Side-chain swaps in a minibinder against RimI

The starting design was a helical minibinder of 65 residues, set with its second and third helices against the Bacillaceae ribosomal protein S18 acetylase RimI. All structures and binding effects described here were computed, not measured.

Target sequence: MKKEVNEVQEINTSVLPFSIRELLAYAISVNKIDAEYELYKQLENRKLYGYKQNEKFIGCIGIELTEQQGCEIKQIAVSPFERGAGIGKRMINFIMLKHSLSLISAETDQDAVSFYKRIGFCVTSIGEKYPGVERFWCECLITEKVK

Starting binder: QFELSEEEQIFYNKAKNEFEKASDKKQYQKVVQIALNIYLNDDDLSDEMYELLAELIKKYRKKFQ

Structure prediction before any mutation:
């Protein structure tokens, strides 16, 4: 199958696309998806992007822009059937360039920490929020700060 | 007619007052952020409470467009 363009596009429509809702359900409790999407619609520093392939979103990344050209990744998800194909890294590279970021950060869990390490984030444990639930702070300084 | 808990009624009234106090778009956006973050972090707040909060957001968004 040969398809046109895999594009990352901003999601800001009044109705949340169904494939984006499915992706967010990997990162957000289902009953809270609408409230989270409202933050993306209302706040100028909250951006939600979808990675589209064959007219369907197979990845999404939600961010909060911060001062000093920084951002925090609030949600990142890739369809299970498409994992391992570098889509997460492509979405991060897209937002890095789109927003001219000098710092990207994320808080994550044991399951996702290896993804961040593999793509070059520095990872620090921030302890257990609950017994057995370790959280990690991930940061990436953008090495292209020549400007 | 509403089946909001006492906690939910207090939260809603506080949110409503903060929206009324907002005098520009920046203040409005801060109220939205605070109110939704409270809802997102409190599992005791119902979907009905969110629907009422969403109507407040819609109302005040138009004021600051």
């Amino acid at each position: 199958m040969k398809k046109e363009v895999n594009e990352v596009q901003e999601i800001n429509t009044s109705v949340l696309p169904f494939s984006i809702r499915e992706l967010l359900a990997y990162a957000i409790s289902v009953n809270k998806i609408d409230a989270e999407y409202e933050l993306y619609k209302q706040l100028e520093n909250r951006k939600l992007y979808g990675y589209k392939q064959n007219e369907k979103f197979i990845g999404c990344i939600g961010i909060e822009l911060t001062e000093q050209q920084g951002c925090e990744i609030k949600q990142i998800a890739v369809s299970p059937f498409e994992r391992g194909a570098g889509i997460g890294k492509r979405m991060i590279n897209f937002i890095m360039l789109k927003h001219s970021l000098s710092l990207i950060s994320a808080e994550t869990d044991q399951d996702a920490v290896s993804f961040y390490k593999r793509i070059g984030f520095c990872v620090t444990s921030i302890g257990e929020k609950y017994p057995g639930v370790e959280r990690f702070w991930c940061e990436c300084l953008i090495t292209e700060k020549v400007k | 007619q509403f089946e909001l808990s006492e906690e939910e009624q207090i939260f809603y009234n506080k949110a409503k007052n903060e929206f009324e106090k907002a005098s520009d778009k920046k203040q409005y956006q801060k109220v939205v952020q605070i109110a939704l973050n409270i809802y997102l972090n409190d599992d005791d707040l119902s979907d009905e409470m969110y629907e009422l909060l969403a109507e407040l957001i819609k109302k005040y968004r138009k004021k600051f467009q």

Along helix 2, Y28 and Q29 hydrogen-bonded to target Q42, and V32 rested against it. Q33 lay on target L43, L36 on target E38 and L39, Y39 on target A35, and L40 on target K32, A35 and E36. From helix 3, Y50 covered target D34 and A35 and hydrogen-bonded to the former's backbone.

Each round altered the reference, meaning the best design so far, and was judged against it. Residues are the binder's unless marked as the target's.

Round 1. The verdict on K25R with N37E was improved predicted binding. Position 25 had no lasting target contact before or after, while position 37, which had grazed target L39, now also grazed target R46. Attraction between glutamate and arginine may have helped, but neither swap was tested alone. Both were carried forward.

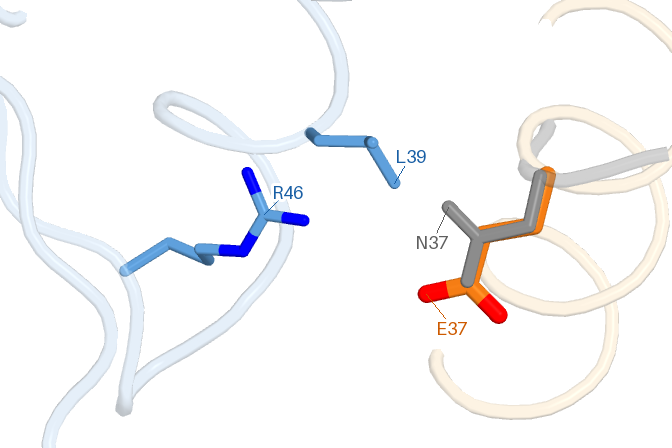
N37E near target L39 and R46, with the old side chain gray, the new one orange and target residues blue. Throughout, dashed lines are the polar contacts of just the one model drawn; the text counts only contacts that most of the models share.

Round 2. Carrying L36W, D42E and D43E, the binder was predicted to be far weaker than the reference, and it could not be placed reliably. Tryptophan may have been too bulky for leucine's seat on target E38 and L39, or the longer loop side chains may have disturbed the salt bridge from D43 to target K32.

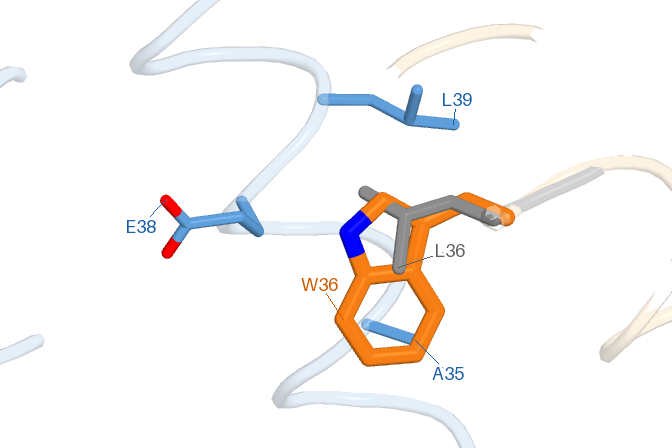
L36W overlaid on the earlier pose, beside target A35, E38 and L39.

Round 3. When Y39F and Y50F went in, predicted affinity fell sharply, leaving no dependable pose. Each swap kept a ring but removed a hydroxyl. Y39 had bonded to target K32 through backbone, so losing the hydrogen bond from Y50 to target D34 was a plausible, though unisolated, cause.

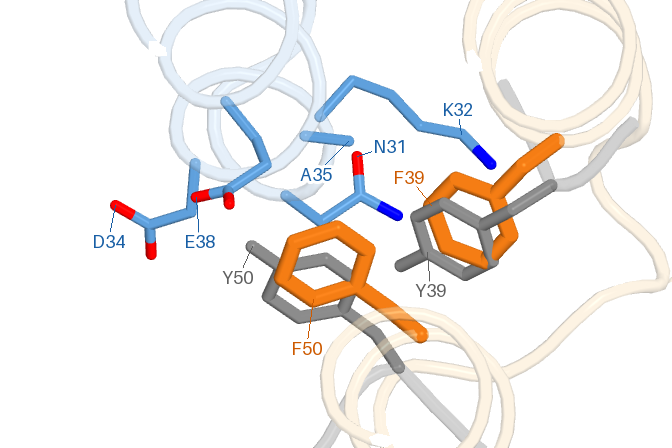
Y39F and Y50F with target K32, D34 and A35.

Round 4. The model estimated that Q33K, L40I and Y50R together greatly diminished binding. The old residues had touched target L43 and the patch around target A35, but their replacements could not be located with confidence, and the contacts did not single out a cause.

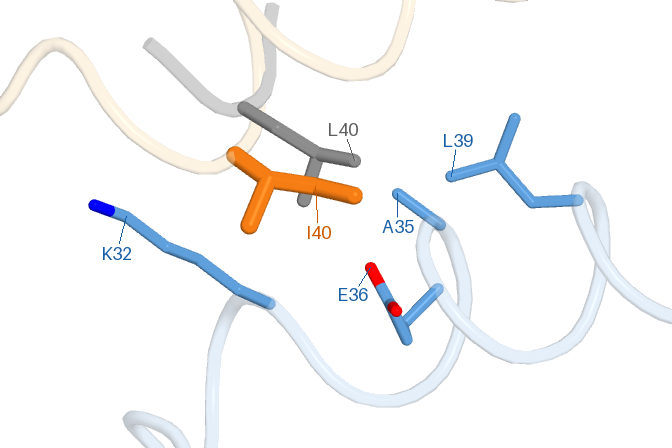
L40I among target K32, A35, E36 and L39.

Round 5. Y39T, L40P and D42S made predicted binding much weaker, with no settled pose. Threonine removed the ring that had covered target A35, and proline, which lacks a backbone amide hydrogen, may have distorted the end of helix 2 beside target K32.

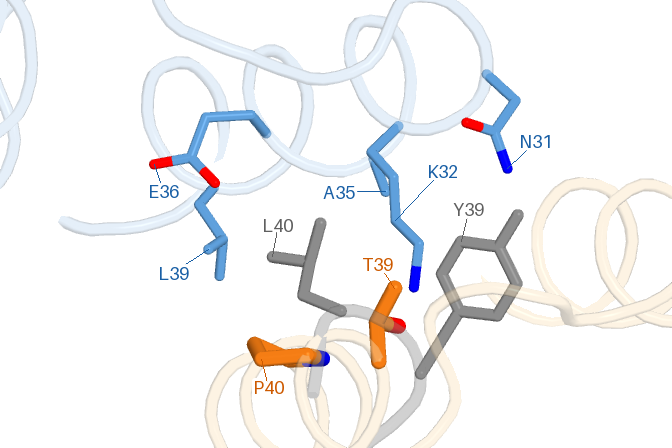
L40P and Y39T overlaid on the earlier pose, near target K32, A35 and E36.

Round 6. For E37R, the computed consequence was a large loss of binding. No trustworthy pose emerged, but the swap put a positive charge where glutamate had approached target R46, suggesting repulsion between the two arginines.

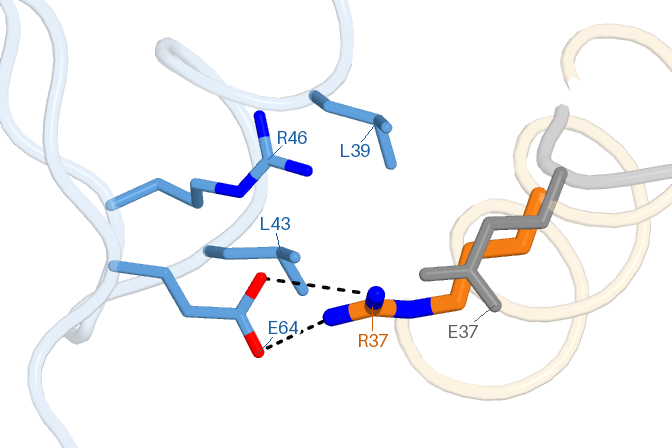
E37R with target L39, L43, R46 and E64.

Round 7. The result for Y28R was far poorer predicted binding and an uncertain placement. Tyrosine had hydrogen-bonded to target Q42. Arginine can also donate hydrogen bonds, but its flexible, charged chain was perhaps a poor substitute for a rigid ring.

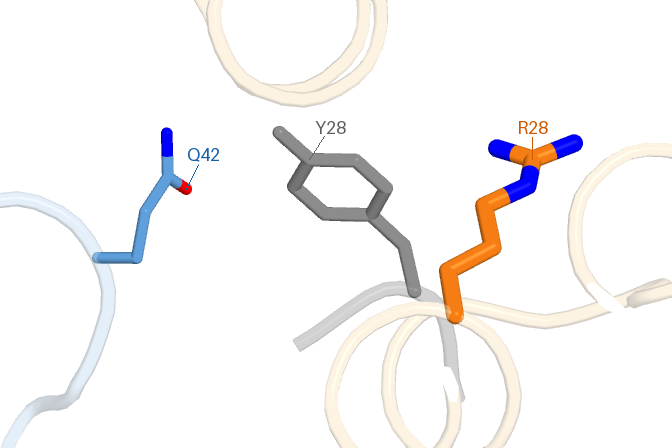
Y28R overlaid on the earlier pose, beside target Q42.

Round 8. Carrying Q29E, the binder was expected to be stronger than the reference, and the swap was kept. Position 29 lost its hydrogen bond to the backbone of target Q42 and sat near the like-charged target E44, so its own contacts did not explain the gain. New packing of I57 against target Q42 may have contributed.

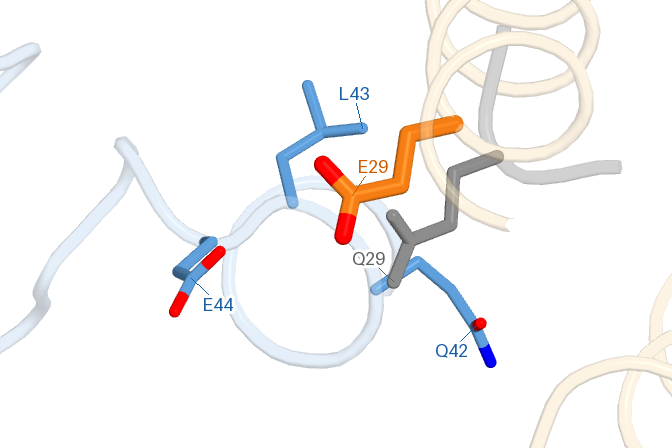
Q29E beside target Q42, L43 and E44.

Round 9. When Y39D was introduced, predicted affinity dropped steeply and the pose became unreliable. Tyrosine had covered the methyl group of target A35, a nonpolar contact that a short, charged aspartate probably could not replace.

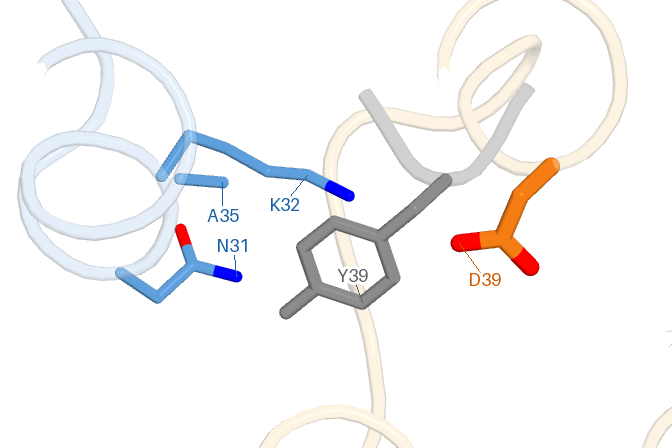
Y39D overlaid on the earlier pose, near target N31, K32 and A35.

Round 10. E37D, Y39E and I57T were estimated to diminish binding severely, and no clear pose remained. Aspartate may have been too short for the salt bridge that E37 now made with target R46. The other swaps put polar groups where Y39 had met target A35 and I57 had met target E38 and Q42.

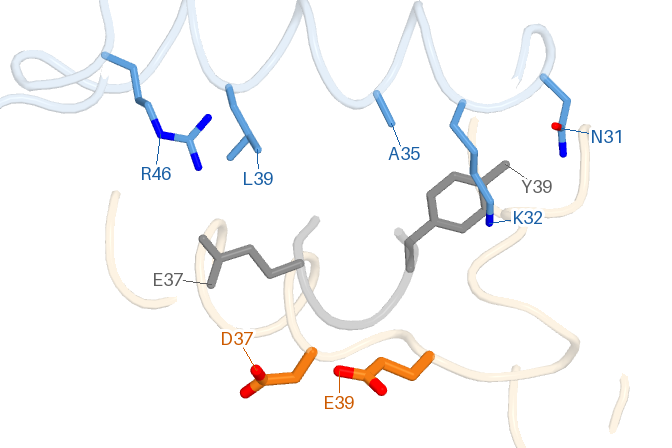
Y39E and E37D overlaid on the earlier pose, with target K32, A35 and R46.

Round 11. E29K and Y50L made modelled binding far weaker and left the placement in doubt. Lysine might have seemed a better neighbour for target E44, but any benefit was hidden. Leucine could not supply tyrosine's hydrogen bond to target D34, though either swap could have been responsible.

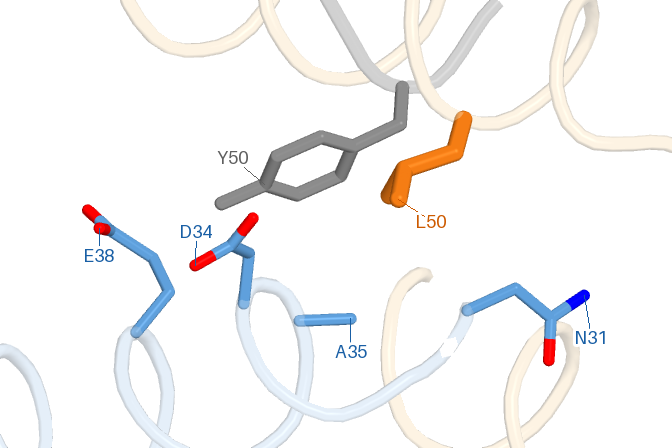
Y50L beside target N31, D34, A35 and E38.

Round 12. For E29Y with Q33I, the predicted consequence was a heavy loss of binding, without a credible pose. The pair removed a like charge near target E44 and offered target L43 a nonpolar partner, so the old contacts gave no obvious explanation.

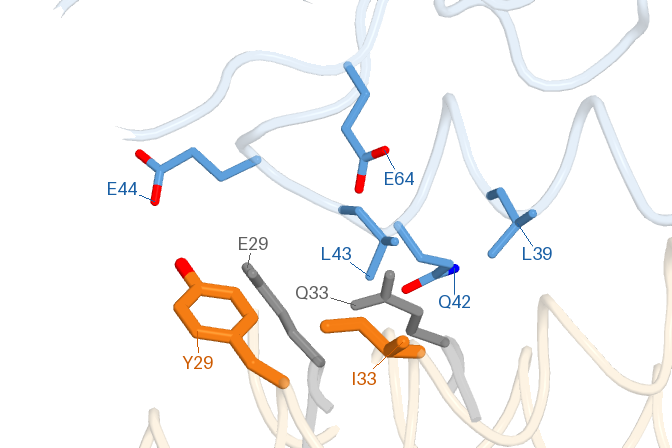
Q33I and E29Y overlaid on the earlier pose, near target Q42, L43 and E44.

Round 13. The verdict on E29L, Q33H and E37F was much poorer predicted binding. The new contacts could not be established, but phenylalanine could not preserve the salt bridge to target R46, which may have been part of the cost.

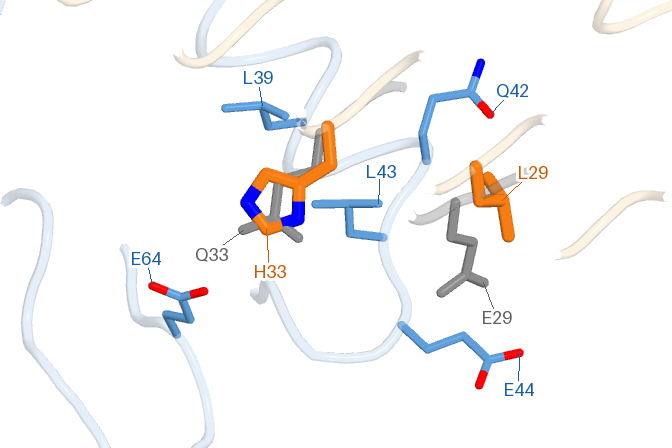
E29L and Q33H with target L43, E44 and E64.

Round 14. Carrying D24T, Q33K and L40I, the binder was predicted to be far stronger, and all three swaps entered the reference. K33 kept the packing on target L43 and added a salt bridge to target E64, despite lying near target R46. I40 stayed on target A35 and E36 but left target K32, to which D42 gained a backbone hydrogen bond. Position 24 still made no stable contact. The new bonds plausibly helped, although no swap was isolated. In hindsight, Y50R became the likeliest cause of the loss in round 4, allowing for the different background.

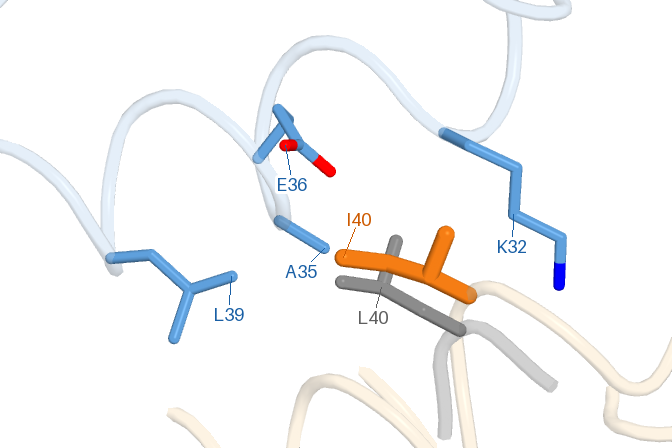
L40I among target K32, A35, E36 and L39.

Round 15. When E29K and R61Y went in, computed affinity fell greatly and no firm pose was found. E29 had by now formed a hydrogen bond to the backbone of target E44, while R61 only brushed target Q42. Disturbing that bond may have mattered, but E29K was never tried alone.

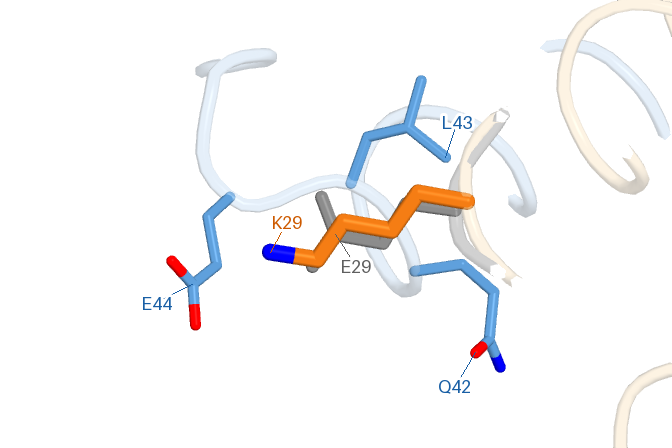
E29K overlaid on the earlier pose, beside target Q42, L43 and E44.

Round 16. The model estimated that L52A with A54L boosted binding, and both were kept. Position 52 made no lasting target contact in either form, but L54 reached target E38, as alanine had not. R61 also gained a hydrogen bond to target Q42, and E37 was no longer close to the like-charged target E64. The added packing may have helped seat helix 3.

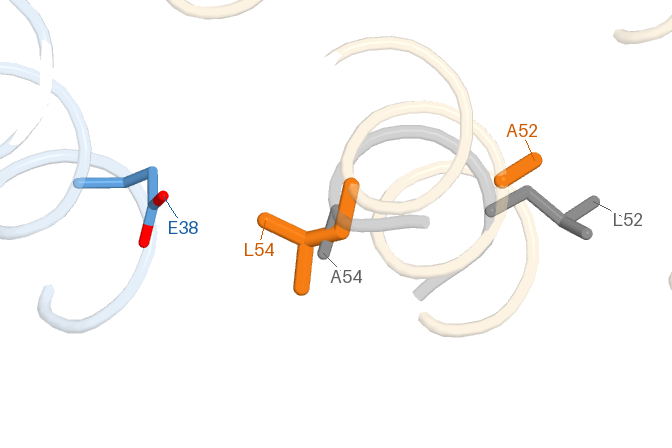
A54L and L52A with target E38.

Round 17. K33E made predicted binding little different, so the reference kept K33. Glutamate still lay on target L43 and also met target L39. It formed a salt bridge with target R46 and faced a like charge at target E64, the mirror of lysine's situation, so the charge effects probably balanced.

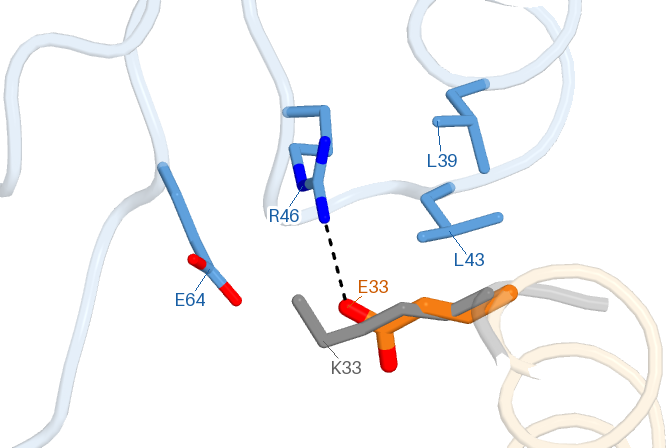
K33E among target L39, L43, R46 and E64.

Round 18. For D43Y with L54F, the computed consequence was a loss of binding, and neither was kept. Y43 only skimmed target S29 and K32, much as aspartate had skimmed the latter. F54 still lay on target E38, but the hydrogen bond from R61 to target Q42 disappeared, perhaps because the larger ring shifted helix 3.

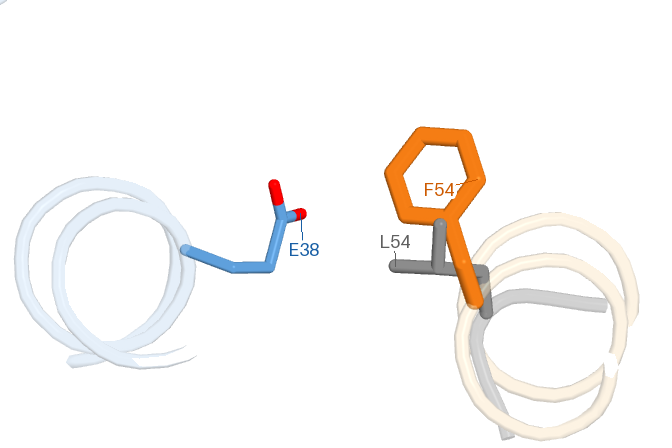
L54F beside target E38.

The best design was that of round 16, carrying D24T, K25R, Q29E, Q33K, N37E, L40I, L52A and A54L. It was predicted to bind far better than the start, with a confidently modelled interface.

Final binder: QFELSEEEQIFYNKAKNEFEKASTRKQYEKVVKIALEIYINDDDLSDEMYEALLELIKKYRKKFQ

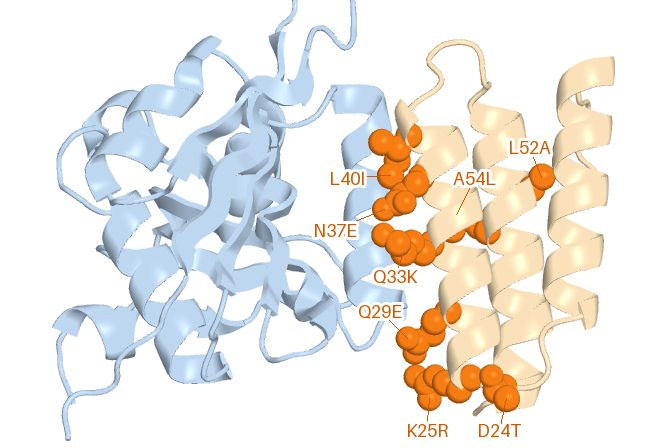
The whole final complex, with the target pale blue, the binder pale orange and side chains that differ from the start as orange spheres.

Against this target, the predictions favored nonpolar and aromatic packing along the helix from target K32 to Q42. V32, L36 and I40 supplied it from helix 2, and L54 and I57 from helix 3, while tyrosines at 39 and 50 covered target A35. Polar contacts surrounded this patch: Y50 to the backbone of target D34, E29 to that of target E44, E37 to target R46, R61 to target Q42, and backbone hydrogen bonds from Y39 and D42 to target K32. Position 33 accepted a long side chain of either charge over target L43.

The clearest things to avoid were arginine at 28 or 37 and aspartate at 39, each predicted to be very costly alone. Every variant that replaced Y39 or Y50 also fared far worse. Tryptophan at 36, proline at 40, lysine at 29 and phenylalanine at 54 were disfavored less certainly, since each was tried only alongside other swaps.